The target was a bacterial toxin of the HicA family, part of a type II toxin-antitoxin system.

Target sequence: MSKFDKLVKRILDGQSISYKEAETLLKKMGFDLRIRGSHHVFSKPDHERNVSLKIRNQLLSYQIRLLQEVLKDHGY

Its binding site combined the helical residues K3, F4, D5, K28, M29 and H74 with the loop residues S2, G30, K44, P45, D46, E48, G75 and Y76. The binder was an antibody Fv.

Starting design: VH: QVQLVQSGAEVKKPGASVKVSCKAFGYTFSKNRIHWVRQAPGQGLEWVGWIAPKKGTTKYAQKFQGRVTMTRDTSISTAYMELSRLRSDDTAVYYCARQKFLSGHRVLDVWGQGTMVTVSS VL: DIQMTQSPSSVSASVGDRVTIACRASQDIDNFLNWYQQRPGKAPQLLIYAASSLHSGVPSRFSGSGSGTDFTLTINSLQPEDFATYYCQQNLNNPFTFGGGTKLEIK

Predicted complex (target, then binder):
């Protein structure tokens, strides 16, 4: 199982991940990062949902649910 | 049922421009990027670029920057690729292909039949 | 740009043989690797995605493996309809580059 697939499985299982892991996932899925104050905003041209995160060792539950929605938008 | 149908073959002289069309059937055109990929006779596949139909956002391979323009008309579910200042080494079959996400990966799952563009003196 | 190198450029094999085609990426692409089949005179068709996942309708004699930089397409029990050219493509970063292709000729 690839590093990407393992990370996706953790998110789908509801496990928390770090900001750095989320950044890696989102960049591999084609999101561009822009920093706006303390918020790291991920967007891409063909996706309506932006993802706004703060740096954390452990993302909050609602952020994990947001990443789950992003994964659904990408064929999961 | 999902299908991409391309315009017919073109013969052009060096210096001219060509515009190839790609009409989509059987899915919501605005939801998927369209890629353009070319293949010179006897050669491999070369990525030209993509267009995101909803907003018209494009990305081109550096080799084609400044010579290629990709557009779309969402009202008729059609993507276009225009290549200007044609050279003989632009002679190729030009394919459009639909991008889909399968488990987070970008795939080109449906291809048009190809459009032969011949550039000769 | 990520360069994709395929080997061999061509291979001859008999019906029933096992054929292996290699693809190497110039940098780590995780499993962001697709395989396409192109039969003579036809458009390419998606064969494998995510390095090892078979696209819908692809026969089980096809398999893919690898991650990082080294990838392999294997055809077990080669059939006459497998006469085609095979291309790998990375789908991690723009530009989404293809390998140079491997032409499979049936003896």
């Amino acid at each position: 199982m690839s590093k990407f697939d393992k990370l996706v499985k953790r998110i789908l299982d509801g496990q928390s991940i770090s900001y750095k892991e989320a950044e890696t996932l989102l960049k591999k899925m084609g999101f561009d990062l822009r920093i706006r104050g303390s918020h790291h905003v991920f967007s891409k041209p063909d996706h309506e949902r932006n993802v706004s995160l703060k740096i954390r060792n452990q993302l909050l539950s609602y952020q994990i649910r947001l990443l789950q929605e992003v994964l659904k938008d990408h064929g999961y | 049922q999902v299908q991409l149908v391309q315009s017919g073959a073109e013969v052009k002289k060096p210096g001219a421009s060509v515009k190839v069309s790609c009409k989509a059937f059987g899915y919501t055109f605005s939801k998927n990027r369209i890629h353009w990929v070319r293949q010179a006779p006897g050669q491999g596949l070369e990525w030209v670029g993509w267009i995101a139909p909803k907003k018209g956002t494009t990305k081109y391979a550096q080799k084609f920057q400044g010579r290629v323009t990709m557009t779309r008309d969402t009202s008729i579910s059609t993507a276009y690729m225009e290549l200007s200042r044609l050279r003989s080494d632009d002679t190729a079959v030009y394919y459009c292909a639909r991008q889909k996400f399968l488990s987070g990966h970008r795939v080109l799952d449906v291809w048009g039949q190809g459009t032969m563009v011949t550039v000769s003196s | 740009d990520i360069q994709m190198t395929q080997s061999p450029s061509s291979v001859s094999a008999s019906v029933g043989d096992r054929v292996t085609i290699a693809c190497r990426a110039s940098q780590d692409i995780d499993n962001f690797l697709n395989w396409y089949q192109q039969r003579p005179g036809k458009a390419p068709q998606l064969l494998i995605y995510a390095a090892s996942s078979l696209h819908s309708g692809v026969p089980s004699r096809f398999s893919g493996s690898g991650s990082g930089t080294d990838f392999t397409l294997t055809i077990n029990s080669l059939q006459p309809e497998d006469f085609a050219t095979y291309y790998c493509q990375q789908n991690l970063n723009n530009p989404f580059t293809f390998g140079g292709g491997t032409k499979l000729e049936i003896k």

Binder residues are marked heavy or light and numbered sequentially along each chain, without an antibody numbering scheme. All structures and effects on binding were computed, and none was tested by experiment. Each trial mutated the running best, initially the starting design, and was compared with it.

## Trial 1: heavy G104F

Heavy G104F placed a phenylalanine in CDR-H3, where the glycine had formed a backbone-to-backbone hydrogen bond with target H74. Following this mutation, the target was predicted to be bound far worse than by the running best. The variant had no reliable pose. Glycine probably allowed a close backbone approach that left no room for a ring, and it was retained.

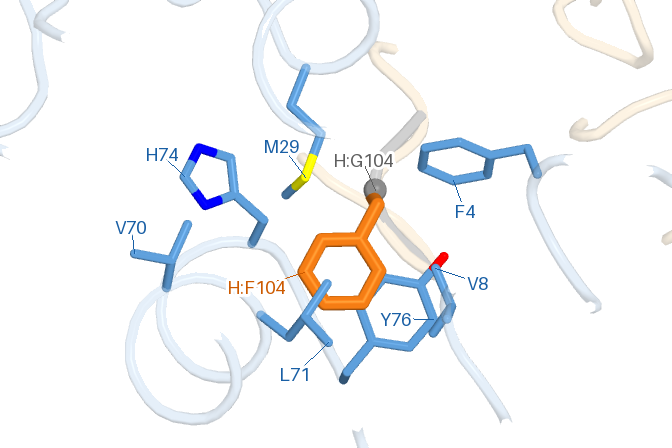
Heavy G104F is laid onto the earlier pose near target F4, M29, H74 and Y76, with the old side chain gray, the new one orange and target residues blue. Here and below, any dashes link polar atoms that lie close in one sampled model; only those that persist from model to model count as bonds in the text.

## Trial 2: heavy R106V

Heavy R106V removed a CDR-H3 arginine that had donated a hydrogen bond to the backbone of target M29. The predicted call was sharply reduced binding, so arginine stayed. The complex could not be placed with confidence. Valine's short, nonpolar side chain presumably offered neither the reach nor the donor needed to engage that backbone.

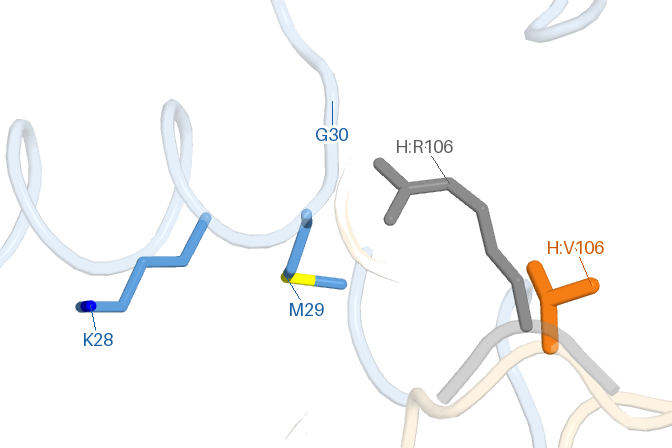
Heavy R106V is shown with target K28, M29 and G30.

## Trial 3: heavy S103Y

Heavy S103Y enlarged a CDR-H3 residue that had rested against target Y76 and hydrogen-bonded to it through the backbone. Judged against the running best, it conferred greatly improved predicted binding and was carried forward. Tyrosine kept both interactions, while heavy R106 gained a hydrogen bond to the backbone of target K28. The larger side chain may have covered target Y76 better and helped settle the loop.

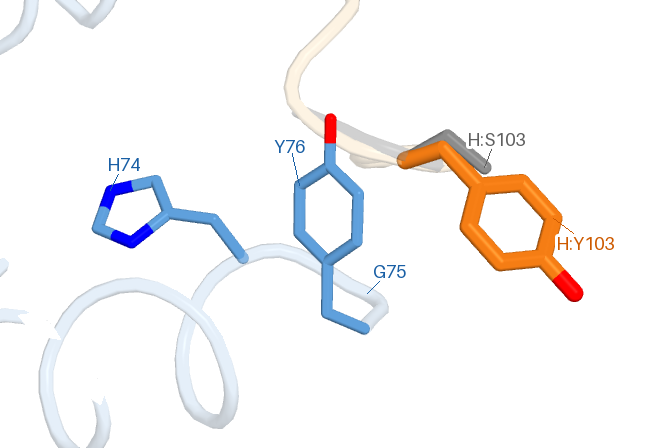
Heavy S103Y is shown with target H74, G75 and Y76.

## Trial 4: light F32N

Light F32N put a small amide in CDR-L1, where the ring had lain against target F4 and K28. After this change, the target was expected to be bound far more weakly, and phenylalanine was kept. Asparagine made no lasting contact, and the pose shifted. New contacts formed at target P45, D46 and E48, but heavy T57 left target P45 and heavy R106 lost its bonds to the target backbone. The ring had likely anchored the pose through nonpolar packing.

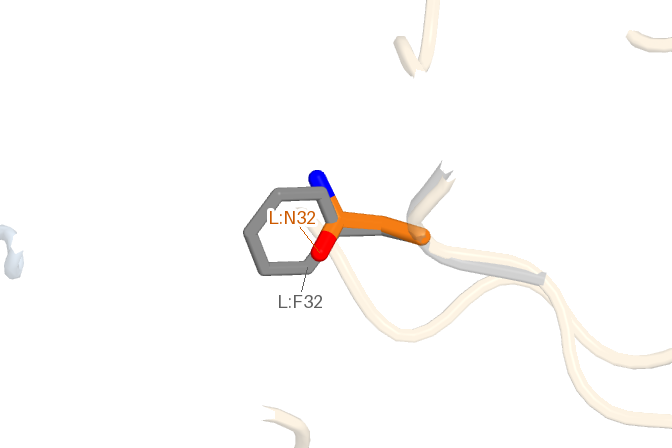
Light F32N is shown with the old binder laid onto the new pose and no target residue near enough to draw.

## Trial 5: heavy Y103H

Heavy Y103H substituted a smaller ring for the tyrosine beside target Y76. The prediction was essentially unchanged binding, so tyrosine remained. Histidine preserved the packing and backbone hydrogen bond there, and added a backbone-to-backbone bond with target G75. Either ring apparently sufficed, suggesting that the tyrosine hydroxyl was dispensable.

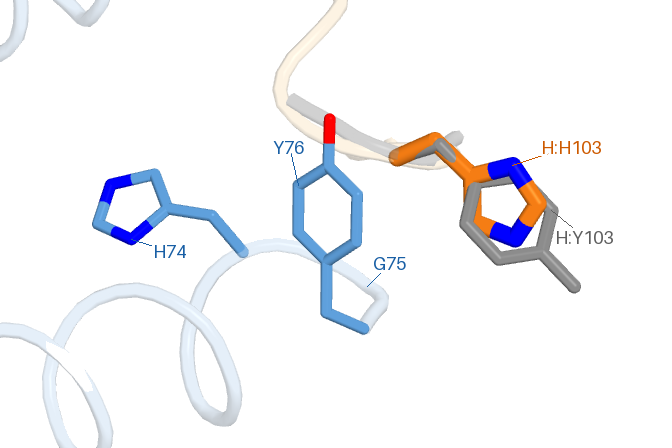
Heavy Y103H is shown with target H74, G75 and Y76.

## Trial 6: light D30I

Light D30I replaced a CDR-L1 aspartate that had hydrogen-bonded to target S2 and the backbone of target F4, and formed a salt bridge with target K28. Relative to the running best, it conferred greatly diminished predicted binding and was dropped. No dependable pose emerged, plausibly because a hydrocarbon side chain could supply none of those polar interactions.

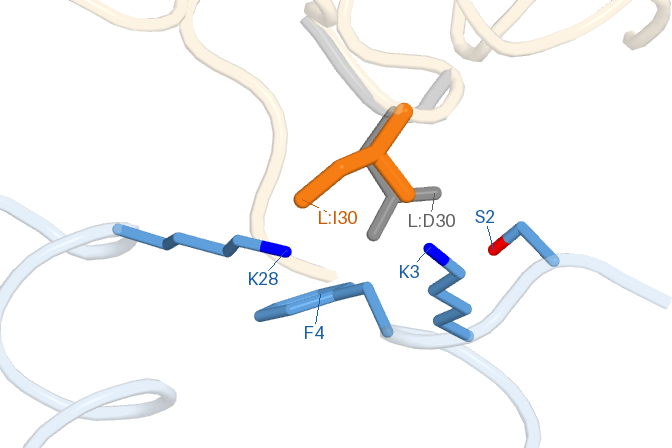
Light D30I is laid onto the earlier pose beside target S2, K3, F4 and K28.

## Trial 7: light N31D

Light N31D added a negative charge to a CDR-L1 residue that had touched target S2 and hydrogen-bonded to target S2 and D5. With this mutation, the target was predicted to be bound far worse, so asparagine stayed. The binding geometry was uncertain. Although similar in shape, aspartate lacked the amide's hydrogen bond donor and probably repelled target D5.

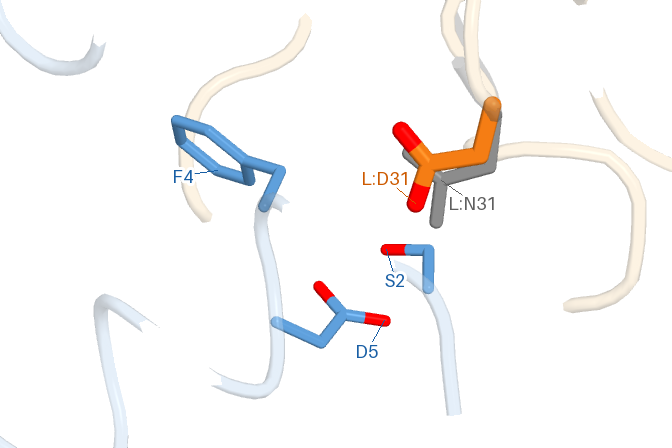
Light N31D is laid onto the earlier pose beside target S2, F4 and D5.

## Trial 8: heavy F101Y

Heavy F101Y added a hydroxyl to the CDR-H3 ring that had packed against target H74. The computed verdict was strongly enhanced binding, and the variant became the running best. Tyrosine retained that contact, packed against target D46 and hydrogen-bonded to target K44 and D46. The hydroxyl, able to both donate and accept, likely suited this oppositely charged pair.

Elsewhere, heavy W50 and A52 settled onto target P45. The backbone bond to target H74 passed from heavy G104 to heavy Y103, and heavy R106 lost its bond to target M29.

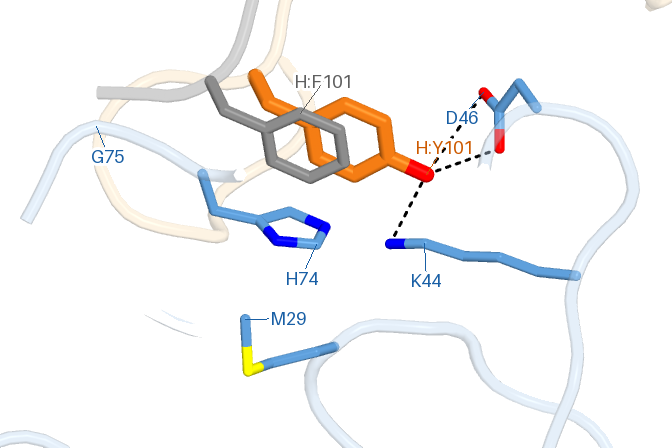
Heavy F101Y is shown with target M29, K44, D46, H74 and G75.

## Trial 9: heavy T57S/light F32W

Heavy T57S/light F32W trimmed a CDR-H2 residue touching target P45 and enlarged the ring against target F4 and K28. Compared with the running best, the pair conferred much poorer predicted binding and was discarded. The model gave no trustworthy pose. Tryptophan may have been too bulky, or the threonine methyl may have mattered, but the two effects were not separated.

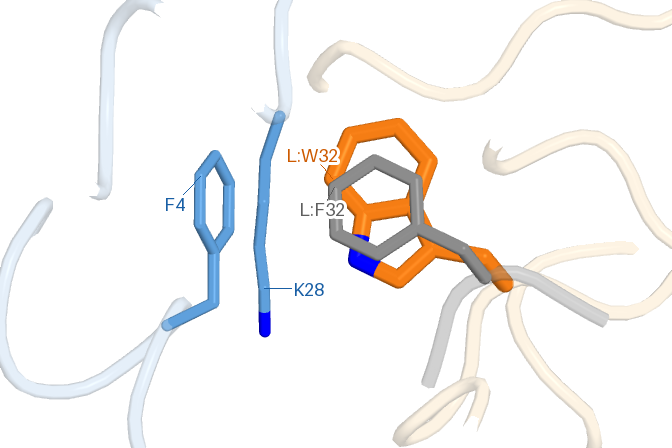
Light F32W is shown with target F4 and K28.

## Trial 10: light D28E/D30N

Light D28E/D30N lengthened the CDR-L1 acid paired with target K3 and neutralized the one contacting target S2, K3, F4 and K28. Following these mutations, the target was expected to be bound far worse, and both aspartates stayed. No convincing arrangement was found. Losing the charge facing target K28 was a plausible cause, though the longer glutamate could also have fitted poorly.

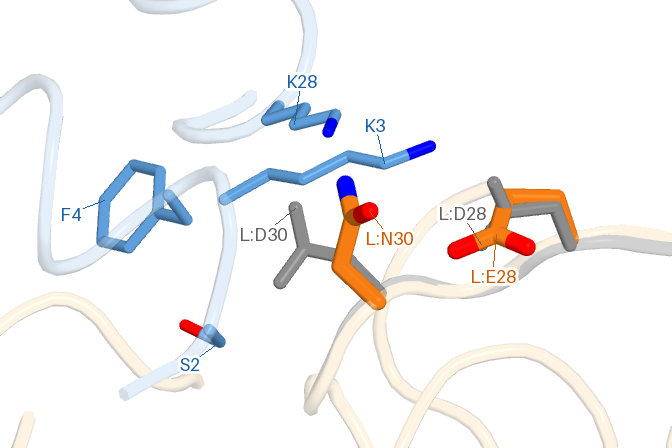
Light D28E/D30N is laid onto the earlier pose beside target S2, K3, F4 and K28.

## Trial 11: heavy R33I/Y103R

Heavy R33I/Y103R altered two loops. The CDR-H1 arginine had packed against target P45 and D46 and formed a salt bridge with the latter. The tyrosine had lain against target G75 and Y76, with backbone bonds to target H74 and Y76. The predicted call was enhanced binding, and both mutations were carried forward.

Heavy I33 still touched target D46, which gained a hydrogen bond from heavy Q99. Heavy R103 kept the contacts with target Y76, heavy G104 regained its bond to target H74, and light D30 stopped touching target K3. The glutamine may have compensated for the lost salt bridge, but neither mutation could be credited alone.

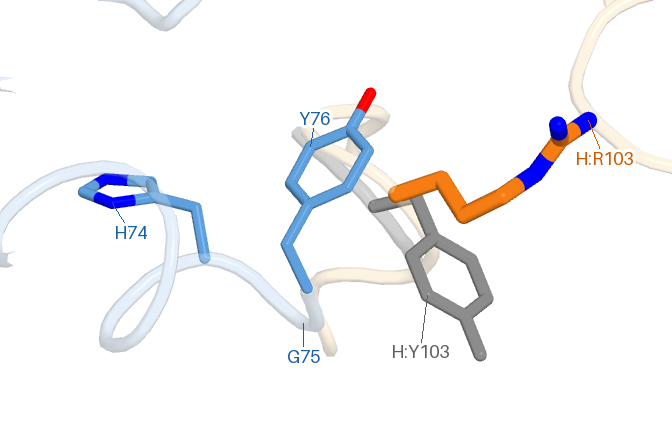
Heavy Y103R is shown with target H74, G75 and Y76.

## Trial 12: heavy R103Y/light D30R

Heavy R103Y/light D30R restored tyrosine beside target Y76 and reversed the charge engaging target S2, F4 and K28. Judged against the running best, the pair conferred greatly diminished predicted binding and was set aside. Tyrosine maintained the contacts with target Y76, but light R30 only grazed target K28. The pose moved, separating heavy A52 and T57 from target P45 and breaking the bond from heavy R106 to target K28. Repulsion between light R30 and that lysine seemed the likelier cause, although it was not isolated.

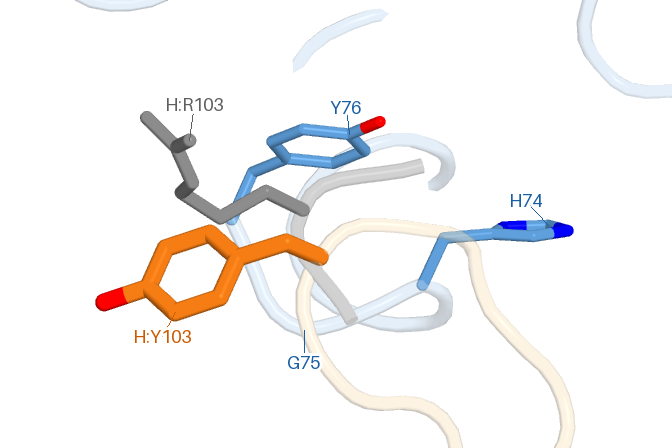
Heavy R103Y is shown with target H74, G75 and Y76.

## Trial 13: heavy T57D

Heavy T57D introduced an acid where threonine had rested on target P45. After this mutation, the target was predicted to be bound about as well as by the running best, which remained in place. Aspartate touched the same proline, suggesting that this contact did not depend on threonine's particular chemistry.

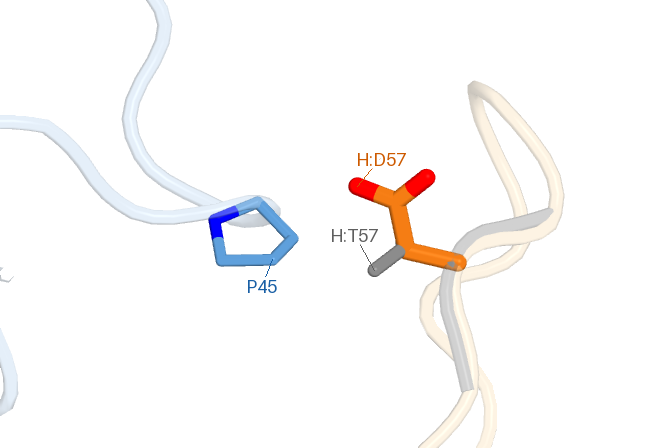
Heavy T57D is shown with target P45.

## Trial 14: heavy R103G/light D30W

Heavy R103G/light D30W removed the side chain against target Y76 and put an indole where aspartate had engaged target S2, F4 and K28. The prediction was severely reduced binding, and neither was kept. The pose was unresolved. Lost packing, a more flexible CDR-H3 and the missing carboxylate could each have contributed.

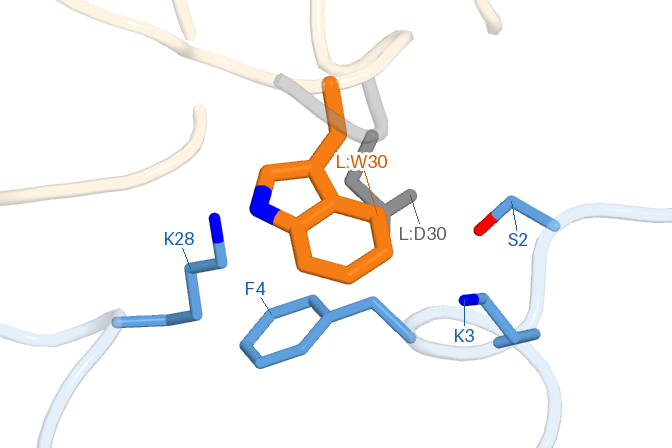
Light D30W is shown with target S2, K3, F4 and K28.

## Trial 15: light D30M

Light D30M exchanged the same aspartate, facing target S2, F4 and K28, for a flexible nonpolar residue. Against the running best, it conferred far weaker modeled binding and was rejected. The variant could not be positioned reliably. Flexibility apparently did not make up for the lost charge and hydrogen bonds.

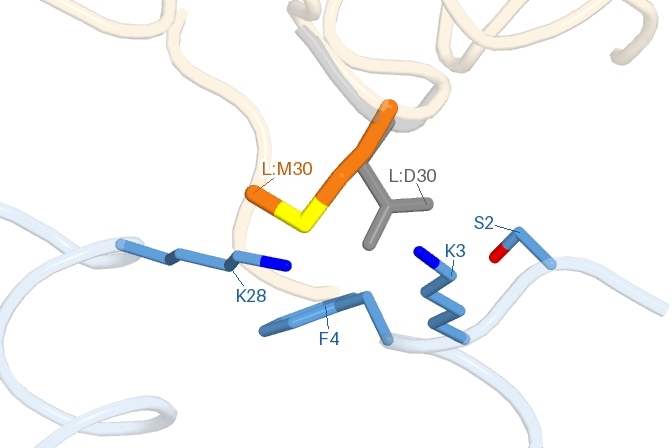
Light D30M is laid onto the earlier pose beside target S2, K3, F4 and K28.

## Trial 16: light D30S

Light D30S put a small hydroxyl in place of the carboxylate bonded to target S2, F4 and K28. Following this change, the target was expected to be bound far worse, so aspartate remained. Serine held no consistent contact. The binder shifted, drawing heavy A52 and T57 off target P45 and undoing the packing of heavy R103 against target Y76. Polarity alone seemed insufficient without aspartate's reach and charge.

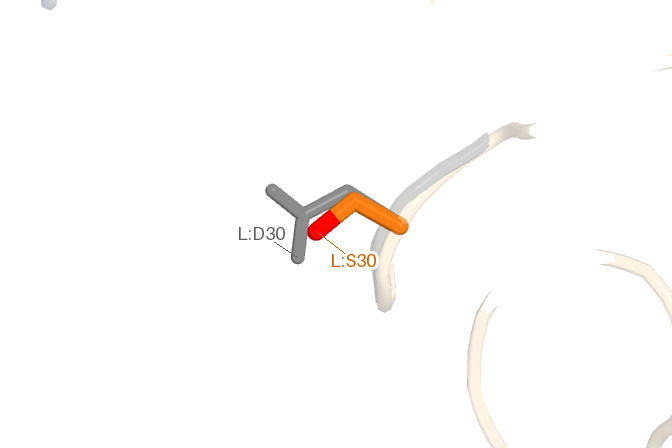
Light D30S is shown with the old binder laid onto the new pose and no target residue near enough to draw.

## Trial 17: heavy W50Y/H105V

Heavy W50Y/H105V shrank the CDR-H2 ring on target P45 and replaced a CDR-H3 histidine that had only brushed target F4. The computed verdict was greatly reduced binding, and the pair was dropped. Tyrosine scarcely reached target P45, and valine made no persistent contact. Heavy R103 gained a salt bridge with target D5, while heavy R106 lost its bond to target K28. Poorer coverage of the proline or a rearranged CDR-H3 may have been responsible.

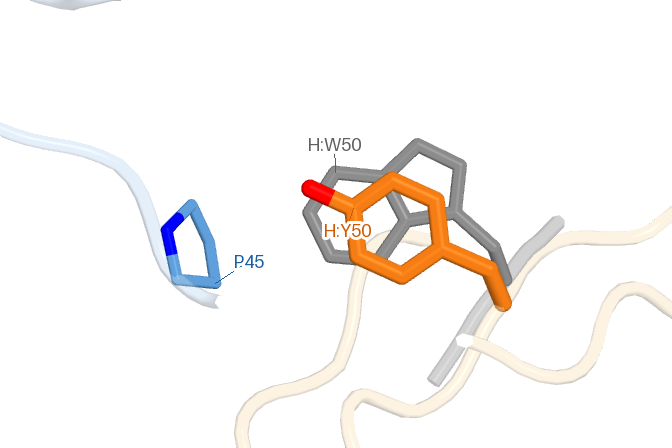
Heavy W50Y is shown with target P45.

## Trial 18: heavy Q99N/light N31K

Heavy Q99N/light N31K shortened the CDR-H3 amide bonded to target D46 and replaced the amide bonded to target S2 and D5. Judged against the running best, the pair conferred much weaker predicted binding and was not adopted. Heavy N99 hardly reached target D46, and light K31 touched target S2 without hydrogen bonding. Light D30 lost its hold on target F4, while heavy R106 lost its bond to target K28 and approached the like charge of target K44. Both original amides probably had a suitable reach, but their contributions were not separated.

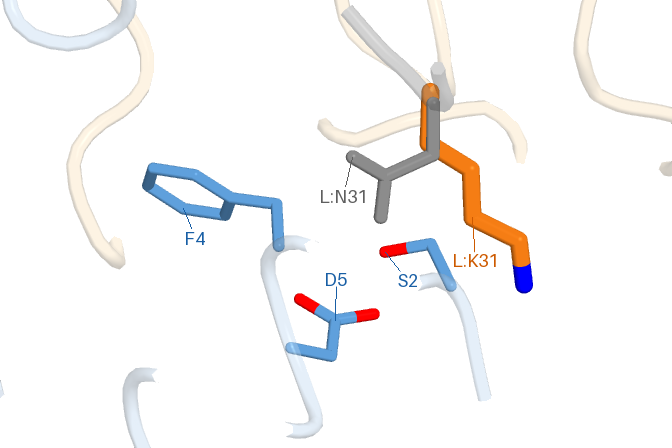
Light N31K is shown with target S2, F4 and D5.

## The design and the site

The overall best was the design from trial 11. It differed from the start by heavy R33I/F101Y/S103R, had a confidently modeled interface and was predicted to bind far better.

Final design: VH: QVQLVQSGAEVKKPGASVKVSCKAFGYTFSKNIIHWVRQAPGQGLEWVGWIAPKKGTTKYAQKFQGRVTMTRDTSISTAYMELSRLRSDDTAVYYCARQKYLRGHRVLDVWGQGTMVTVSS VL: DIQMTQSPSSVSASVGDRVTIACRASQDIDNFLNWYQQRPGKAPQLLIYAASSLHSGVPSRFSGSGSGTDFTLTINSLQPEDFATYYCQQNLNNPFTFGGGTKLEIK

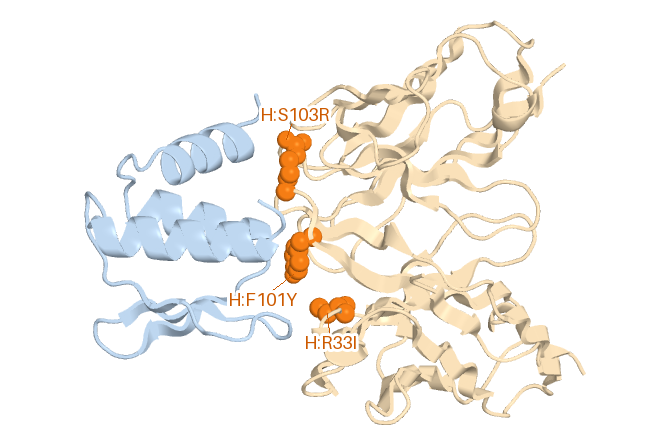
The whole final complex is shown with the target pale blue, the binder pale orange and the side chains that differ from the start as orange spheres.

On the light chain, the predictions favored an intact CDR-L1. The clearest preference was for light D30 facing target S2, F4 and K28, since isoleucine, methionine and serine each fared far worse alone, as did every pair that replaced it. They also favored a neutral amide at light 31 beside target S2 and D5, and phenylalanine at light 32 against target F4 and K28. Light D28 paired with target K3 and light L92 touched target K28, though neither was varied alone.

On the heavy chain, the predictions favored tyrosine at 101 to bridge target K44 and D46, glycine at 104 beside target H74, and arginine at 106 to reach the target backbone. Heavy 103 suited a sizable side chain against target Y76: tyrosine, histidine or, together with heavy I33, arginine. Heavy W50 on target P45 and heavy Q99 at target D46 were supported only by paired mutations, while heavy 57 accepted threonine or aspartate. The changes to avoid, by these predictions, were bulk at heavy 104, a short nonpolar residue at heavy 106, an acid at light 31, a small polar residue at light 32 and loss of the carboxylate at light 30.